# Mutating a nanobody against a MaoC-like protein

Our target is a MaoC-like domain-containing protein from Pseudomonadota: MSYAAGEALPPFVIESVSPDAMKQWAVFLADPNPIHLNVEVVKAKGLGDRVINQGPINVAYMMNMLMAAFPDGRIERMESRFLDNVYGGEKAVVSGTVTAVDGDRIDCAVQLDVDGRGTVNSATATIELTR

Our starting nanobody, numbered sequentially rather than by an antibody scheme, is: EVQLQASGGGFVQPGGSLRLSCAASGATNRVALIGWFRQAPGKEREFVSAIFWDGVNLHYYADSVKGRFTISRDNSKNTVYLQMNSLRAEDTATYYCAWGDITPFSIDWDYWGQGTQVTVSS

The predicted pose of the binder on its target:
């Protein structure tokens, strides 16, 4: 698949952010913050009434979109910026654009948007197409 | 199909160091973690450390090894390393490397290497 600079990548939709995925990630992240697993803590902190995604899950959504768009490539570099929380049950969409093409190297801008709340995560990435 | 070859185990005194290697072949260009688990006799297998396979520089450690173990990746050799410092008797186990495909819903640890024995004894 070939994309030109300025071209939009196919979006990747998360119909409902999964609290079950948060439980699986908690095993490996060693993240003691209970806002990812315990709704009562989220409420007590004034953050709403749904658990909050760990940051690496947001990154993984964006990585999955890139790998779907570039099945013959790999992510050489990715830097992300966390802008807002992502809550269990929300619909999120990853979208992206090609910002540069240099032979087998593709630069992309990527964002994770939540329905009704706008962009919650952004990233830049470099894809190396495999030969 | 991913195939993993773990090596580098051995006998070491408490306080010593070892470096484990996990060479991957047949790896896909998919979102994945490559990681280390260990199992001591009579205990359940436990997570030790993991790193993203591709160019995202994020890595994870179990609390019991933080500050003592370091995971790293050499893309030119398709190999992940676990540098184990300040080893203790409780680190004695068979160490396994594993490949975990990542979806929005799960980490699927479906591919495992052969174990390599680490023994920490005076």
């Amino acid at each position: 698949m070939s994309y030109a600079a300025g071209e939009a990548l196919p979006p990747f939709v998360i119909e409902s952010v999964s609290p079950d995925a948060m439980k699986q990630w908690a095993v490996f992240l060693a993240d003691p913050n209970p806002i990812h697993l315990n709704v009562e803590v989220v409420k007590a902190k004034g953050l709403g009434d749904r658990v909050i995604n760990q940051g690496p899950i947001n990154v993984a959504y964006m990585m999955n979109m890139l790998m779907a768009a570039f099945p013959d490539g790999r992510i050489e570099r990715m830097e992300s910026r966390f802008l807002d929380n992502v809550y269990g049950g929300e619909k999120a969409v990853v979208s992206g654009t090609v910002t540069a093409v240099d032979g087998d190297r593709i630069d992309c801008a990527v964002q994770l948007d939540v329905d009704g709340r706008g962009t919650v995560n952004s990233a830049t990435a470099t894809i190396e197409l495999t030969r | 199909e991913v195939q993993l070859q773990a090596s580098g185990g051995g006998f070491v005194q408490p306080g010593g160091s070892l470096r484990l290697s996990c060479a991957a072949s047949g790896a896909t260009n998919r979102v994945a973690l490559i990681g280390w688990f260990r199992q001591a006799p009579g205990k359940e297998r436990e997570f030790v450390s993991a790193i993203f396979w591709d160019g995202v520089n994020l890595h994870y450690y179990a609390d019991s090894v933080k500050g003592r173990f370091t995971i790293s990746r050499d893309n030119s050799k398709n190999t992940v390393y676990l540098q184990m410092n300040s080893l203790r008797a409780e680190d004695t186990a068979t160490y396994y490397c594993a490949w975990g495909d990542i979806t929005p819903f799960s980490i699927d640890w479906d591919y495992w290497g052969q174990g390599t024995q680490v023994t920490v004894s005076s």

Every structure and outcome I describe is computed rather than measured, and real binding may differ.

## 1. P104A

Let's begin in the binder's CDR3 loop, where P104 rests against the target's F12 and Y61. In this model, P104A appears to leave the binder worse at binding. No reliable pose emerges, so I can only suggest that alanine lacks the ring's packing surface and rigidity. We keep the starting design.

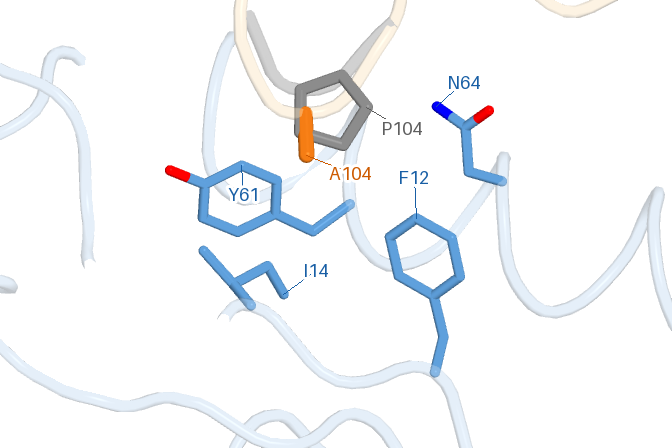
P104A, with the old side chain gray, the new one orange, and target residues F12, I14, Y61 and N64 blue. These views use one predicted model apiece and draw its polar contacts as dashes; the description keeps to bonds found in a majority of the models.

## 2. F105D

Next door, F105 hydrogen-bonds to target Q24 through its backbone. The predicted affinity conferred by F105D far exceeds that of the starting design. Aspartate makes the same bond, so the contacts don't explain the gain. Perhaps this side chain is largely exposed to water, which suits a charge better than an oily ring. We carry F105D forward.

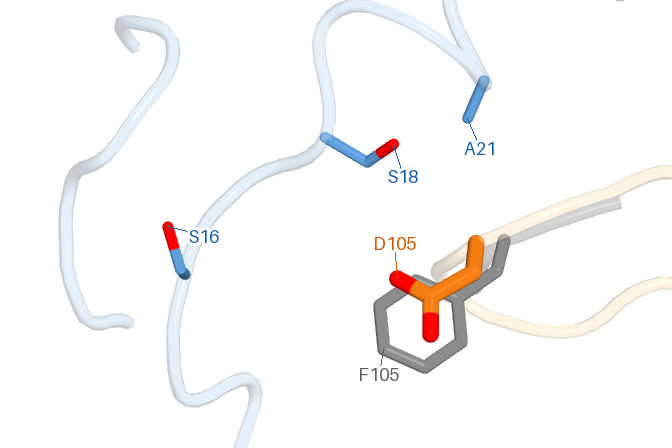
F105D beside target residues S16, S18 and A21.

## 3. T103S

T103, also in CDR3, only grazes target N64. When we assess T103S, it is predicted to bind about as strongly as the best design so far. Serine grazes N64 too, suggesting that threonine's methyl group contributes little. We stay with threonine.

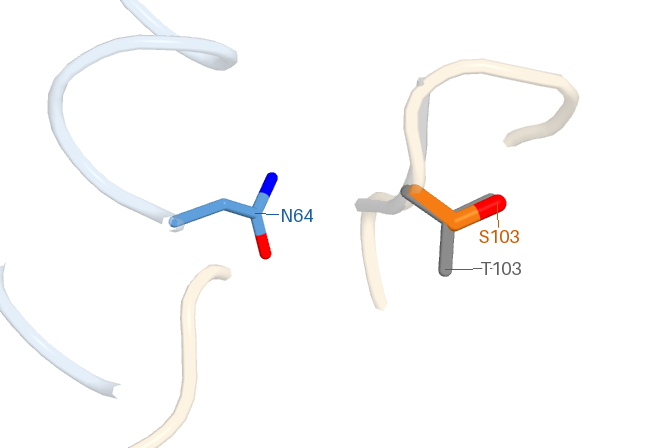
T103S beside target residue N64.

## 4. P104W

Back to P104, which now lies against target F12, I14 and Y61. Following P104W, the binder is expected to bind less tightly. Tryptophan keeps F12 and Y61 and reaches target N64 and M65, but gives up I14. The backbone bond from binder D105 also moves from target Q24 to W25. I suspect the bulky ring rearranges the loop, and we keep proline.

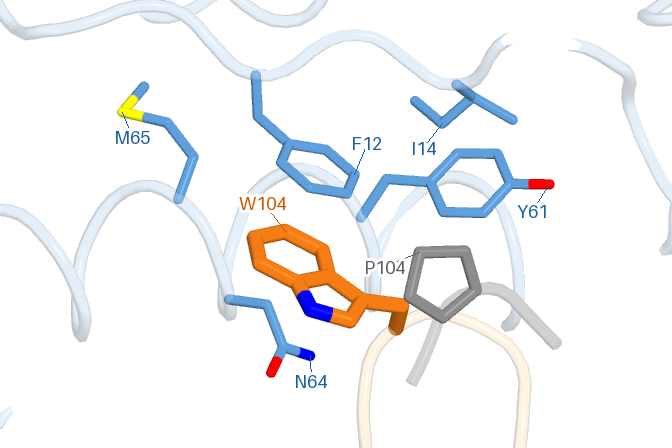
P104W among target residues F12, I14, Y61, N64 and M65.

## 5. D105L

This candidate puts leucine in place of D105, whose backbone bonds to target Q24. I'd call D105L a heavy loser for predicted binding. That bond survives, but other contacts go, including the salt bridge from binder D54 to target R74. Leucine and phenylalanine both trail aspartate, so hydrophobic side chains seem ill-suited here. Aspartate stays.

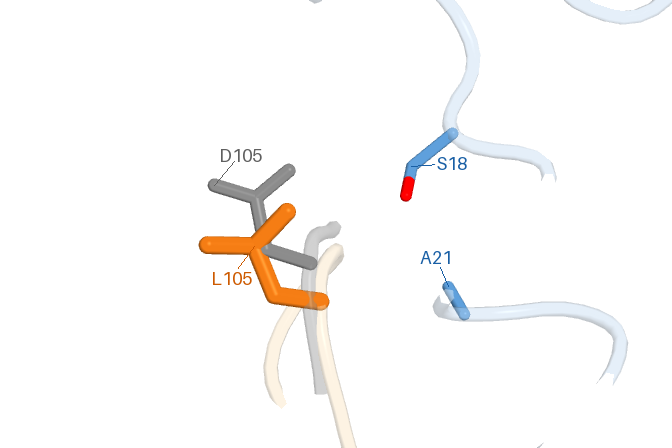
D105L beside target residues S18 and A21.

## 6. D54E+P104Y+D105W

Now we change three residues together. D54, in CDR2, pairs with target R74, P104 sits against target F12, I14 and Y61, and D105 bonds to target Q24. In this model, the combination appears to leave the binder far worse at binding, and we drop it. There is no trustworthy pose. Two large aromatics may crowd CDR3, but I can't single out one mutation.

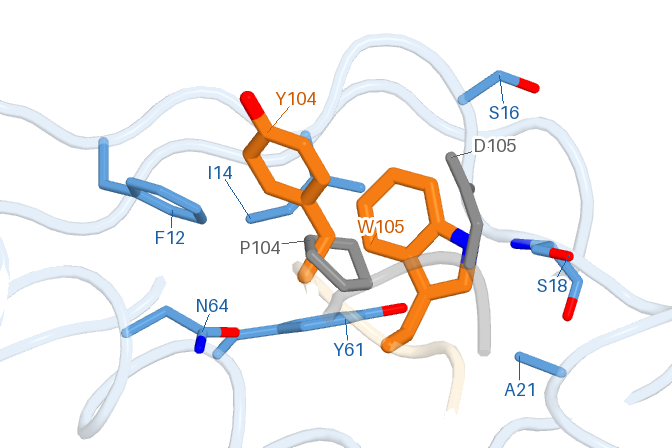
D105W and P104Y, laid onto the earlier pose, near target residues including F12, I14, A21 and Y61.

## 7. G55P+I102L+D105S

G55, in CDR2, bonds backbone to backbone with target I75 and M78. In CDR3, I102 touches target W25 and bonds to N64, while D105 bonds to target Q24. The computed affinity of this candidate trails far behind that of the best design so far, so we discard it.

Leucine preserves isoleucine's contacts, but serine loses the Q24 bond. Proline lies against target I75, E76 and R77 without glycine's backbone bonds. Its lack of an amide hydrogen makes it a plausible culprit, though it isn't tested alone.

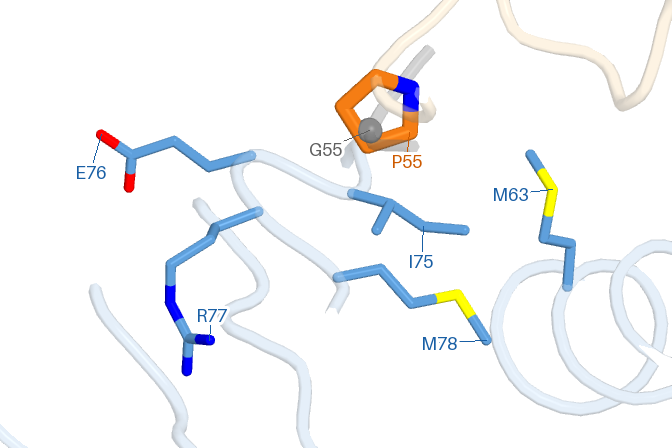
G55P beside target residues M63, I75, E76, R77 and M78.

## 8. S106T

S106, in CDR3, just brushes target A21 and Q24. Assessed for binding, S106T is predicted to be far weaker than the best design so far. Threonine gains a hydrogen bond to Q24 while binder D105 loses its own. That exchange hardly explains so large a drop. We keep serine.

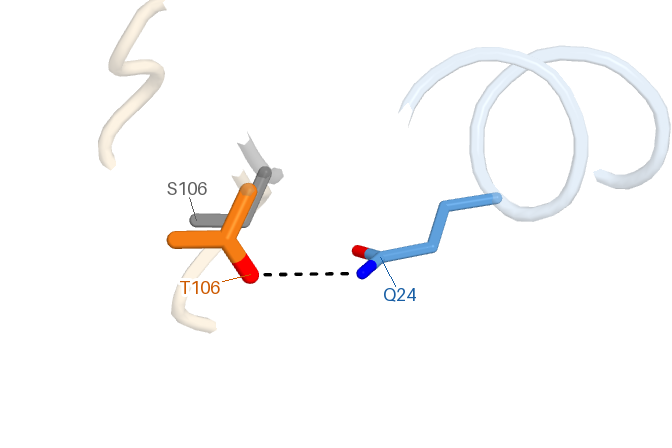
S106T beside target residue Q24.

## 9. W53E

Over in CDR2, W53 makes only glancing contact with target R74. Following W53E, the binder is expected to hold on far less tightly. Glutamate near arginine sounds attractive, but the model finds no convincing pose. Tryptophan may support the loop's own shape, and it stays.

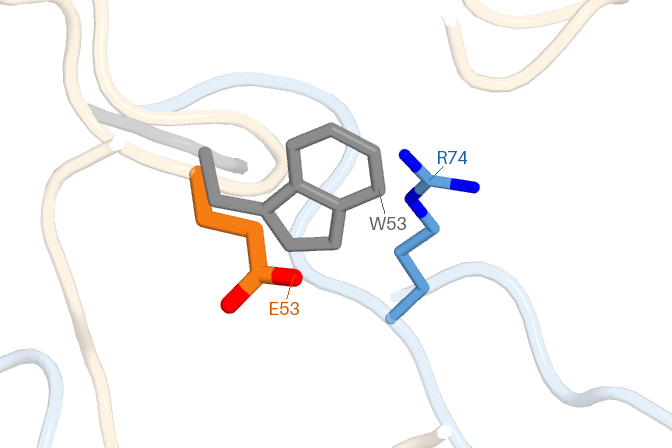
W53E, laid onto the earlier pose, beside target residue R74.

## 10. N29L+D54G+G55R

N29, in CDR1, hydrogen-bonds to the backbone of target P71. D54 pairs with target R74, and G55 bonds to target I75 and M78. I'd call this trio a loser for predicted binding, by a wide margin. The pose is uncertain, but all three mutations could disturb polar contacts along one stretch of the target. None is kept.

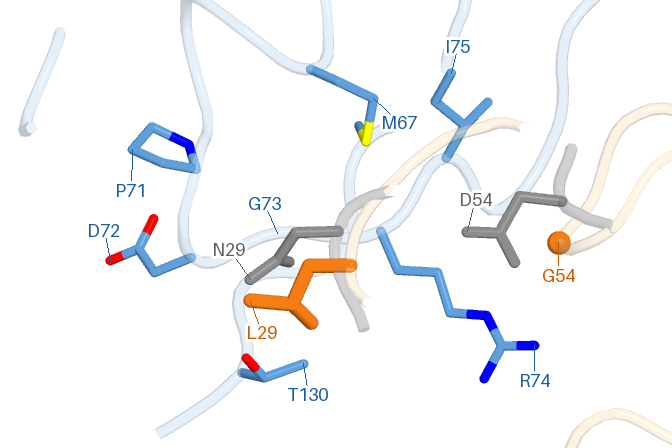
N29L and D54G, laid onto the earlier pose, near target residues including P71, G73, R74 and I75.

## 11. L33K

L33, in CDR1, leans on target W25. In this model, L33K appears to make binding much worse. Without a dependable pose, my inference is that lysine brings a charge into a hydrophobic contact, where shedding water is costly. Leucine stays.

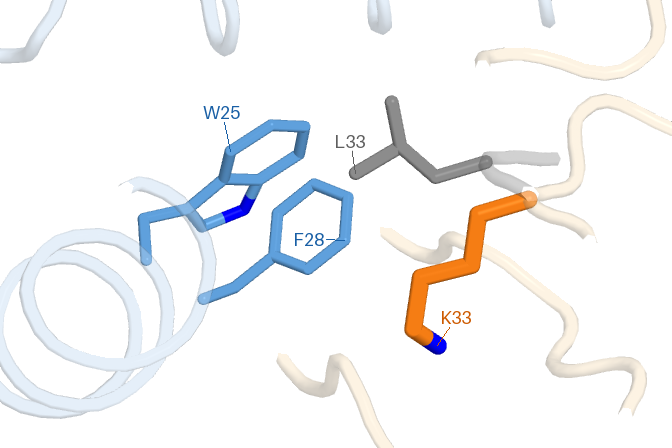
L33K beside target residues W25 and F28.

## 12. V31Q

Nearby, V31 nestles against M63, N64 and M67 on a target helix. The modelled affinity with V31Q falls far below that of the best design so far. Glutamine keeps M63 and bonds to the backbone of target A60, but the pose shifts and the salt bridge to target R74 breaks. A compact, nonpolar side chain probably fits this spot better, and we keep valine.

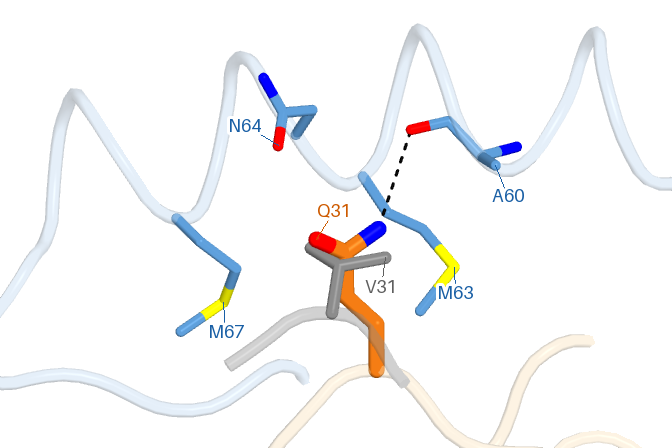
V31Q among target residues A60, M63, N64 and M67.

## 13. W109L

W109, late in CDR3, presses against target F28. When we assess W109L, it is predicted to bind more strongly than the best design so far. Leucine still meets F28, while binder F47 gains packing with target A30, and binder I107 with target Q24. The smaller side chain may let its neighbours settle closer. Notice that binder D105 loses its Q24 bond, so that bond seems dispensable. We carry W109L forward.

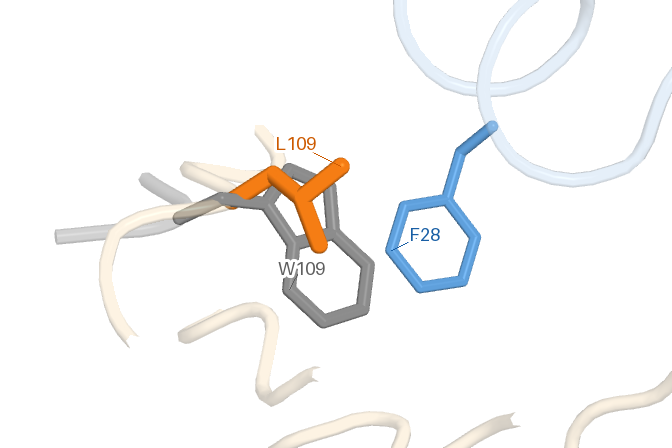
W109L beside target residue F28.

## 14. T103P

We return to T103 and its light touch on target N64. Following T103P, the binder is expected to bind much less tightly. Proline still skims N64, but binder P104 loses target I14 and Y61. Since serine is tolerated here, I suspect proline's constrained backbone pulls its neighbour out of place. We set it aside.

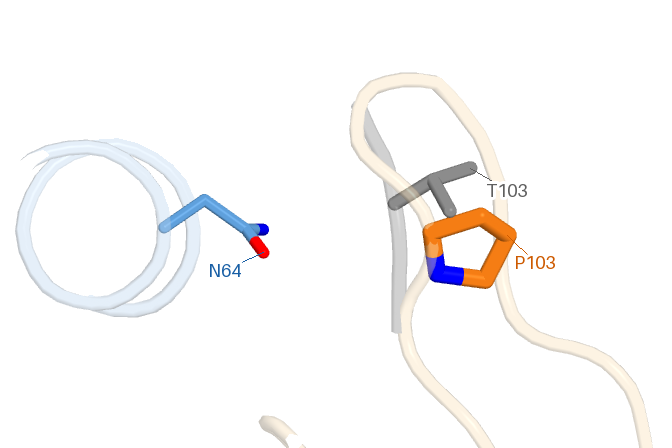
T103P beside target residue N64.

## 15. D54E+G55Y+P104L

Here D54 forms its salt bridge with target R74, G55 bonds to target I75, and P104 covers target F12, I14 and Y61. I'd call this candidate a big loser for modelled binding, and we leave it behind. The salt bridge goes, tyrosine bonds to target M78 instead of I75, and leucine loses I14 and Y61. Both loops seem to reseat, though I can't apportion the blame.

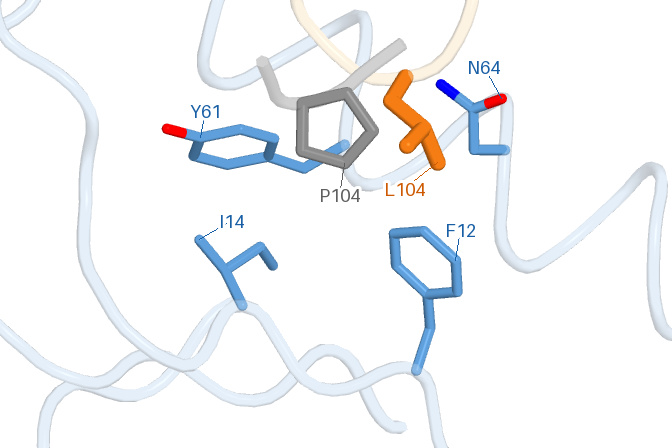
P104L among target residues F12, I14, Y61 and N64.

## 16. D54H+I102V+T103S

Again D54 pairs with target R74. I102 touches target W25 and A60 and bonds to N64, which binder T103 grazes. In this model, the combination appears to leave the binder better at binding, and we carry all three forward.

Histidine trades the salt bridge for packing against R74 and I75, plus a hydrogen bond to the target's backbone at I75. Valine retains W25 and the N64 bond, and binder N29 gains a bond to target G73. T103S was roughly neutral alone, so the gain probably involves the other two, which I can't separate.

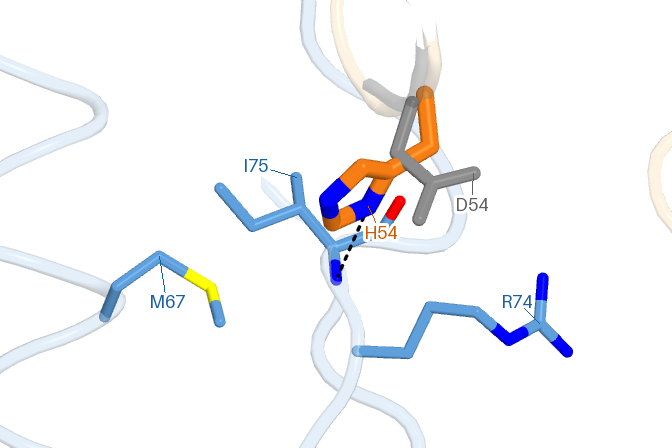
D54H beside target residues M67, R74 and I75.

## 17. F52Y+V102I+D105T

F52, in CDR2, contacts target P56 and M63. V102 meets target W25 and N64, and D105 skims target S18, A21 and Q24. The predicted affinity of this candidate trails far behind that of the best design so far, so we drop it.

Tyrosine adds a bond to the backbone of P56, but CDR3 loses its backbone bonds to N64 and Q24, and binder P104 leaves target I14 and Y61. Those losses may outweigh the new bond, whichever mutation causes them.

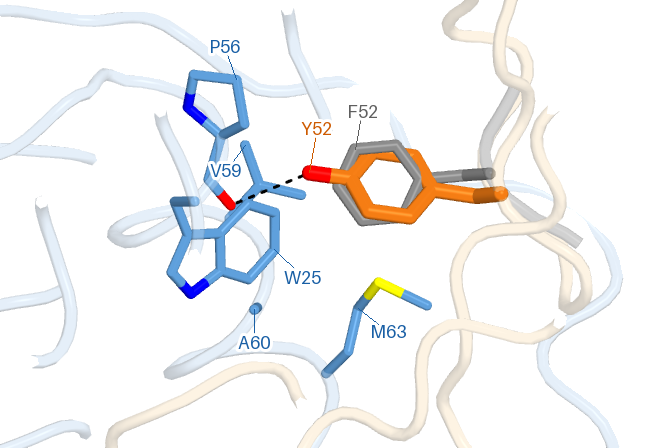
F52Y among target residues W25, P56, V59, A60 and M63.

## What this target wants

The best design overall carries D54H+I102V+T103S+F105D+W109L and is predicted to bind far better than the start, with a confidently modelled interface: EVQLQASGGGFVQPGGSLRLSCAASGATNRVALIGWFRQAPGKEREFVSAIFWHGVNLHYYADSVKGRFTISRDNSKNTVYLQMNSLRAEDTATYYCAWGDVSPDSIDLDYWGQGTQVTVSS

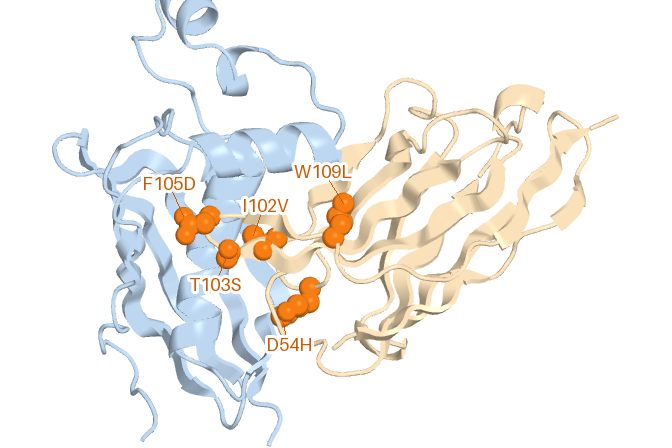
The whole final complex, with the target pale blue, the binder pale orange, and side chains that differ from the start as orange spheres.

So what do we take home? The predictions favor hydrophobic side chains around target W25, F28 and L29, supplied by binder L33, V102, I107 and L109 together with framework aromatics. They favor compact valine at binder position 31, and proline at 104 against target F12, I14 and Y61.

In CDR2, the favored design rests F52 against target P56 and M63, retains W53, and hydrogen-bonds to the target strand at I75 through H54 and G55. At binder position 105, the predictions strongly prefer aspartate to phenylalanine or leucine, despite its slight contact.

They argue against lysine at binder position 33, glutamine at 31, glutamate at 53, proline at 103, threonine at 106, and replacing P104. Replacing G55 also looks risky, although we only see that in combinations. And an added hydrogen bond is no promise of better predicted binding when neighbouring contacts are lost.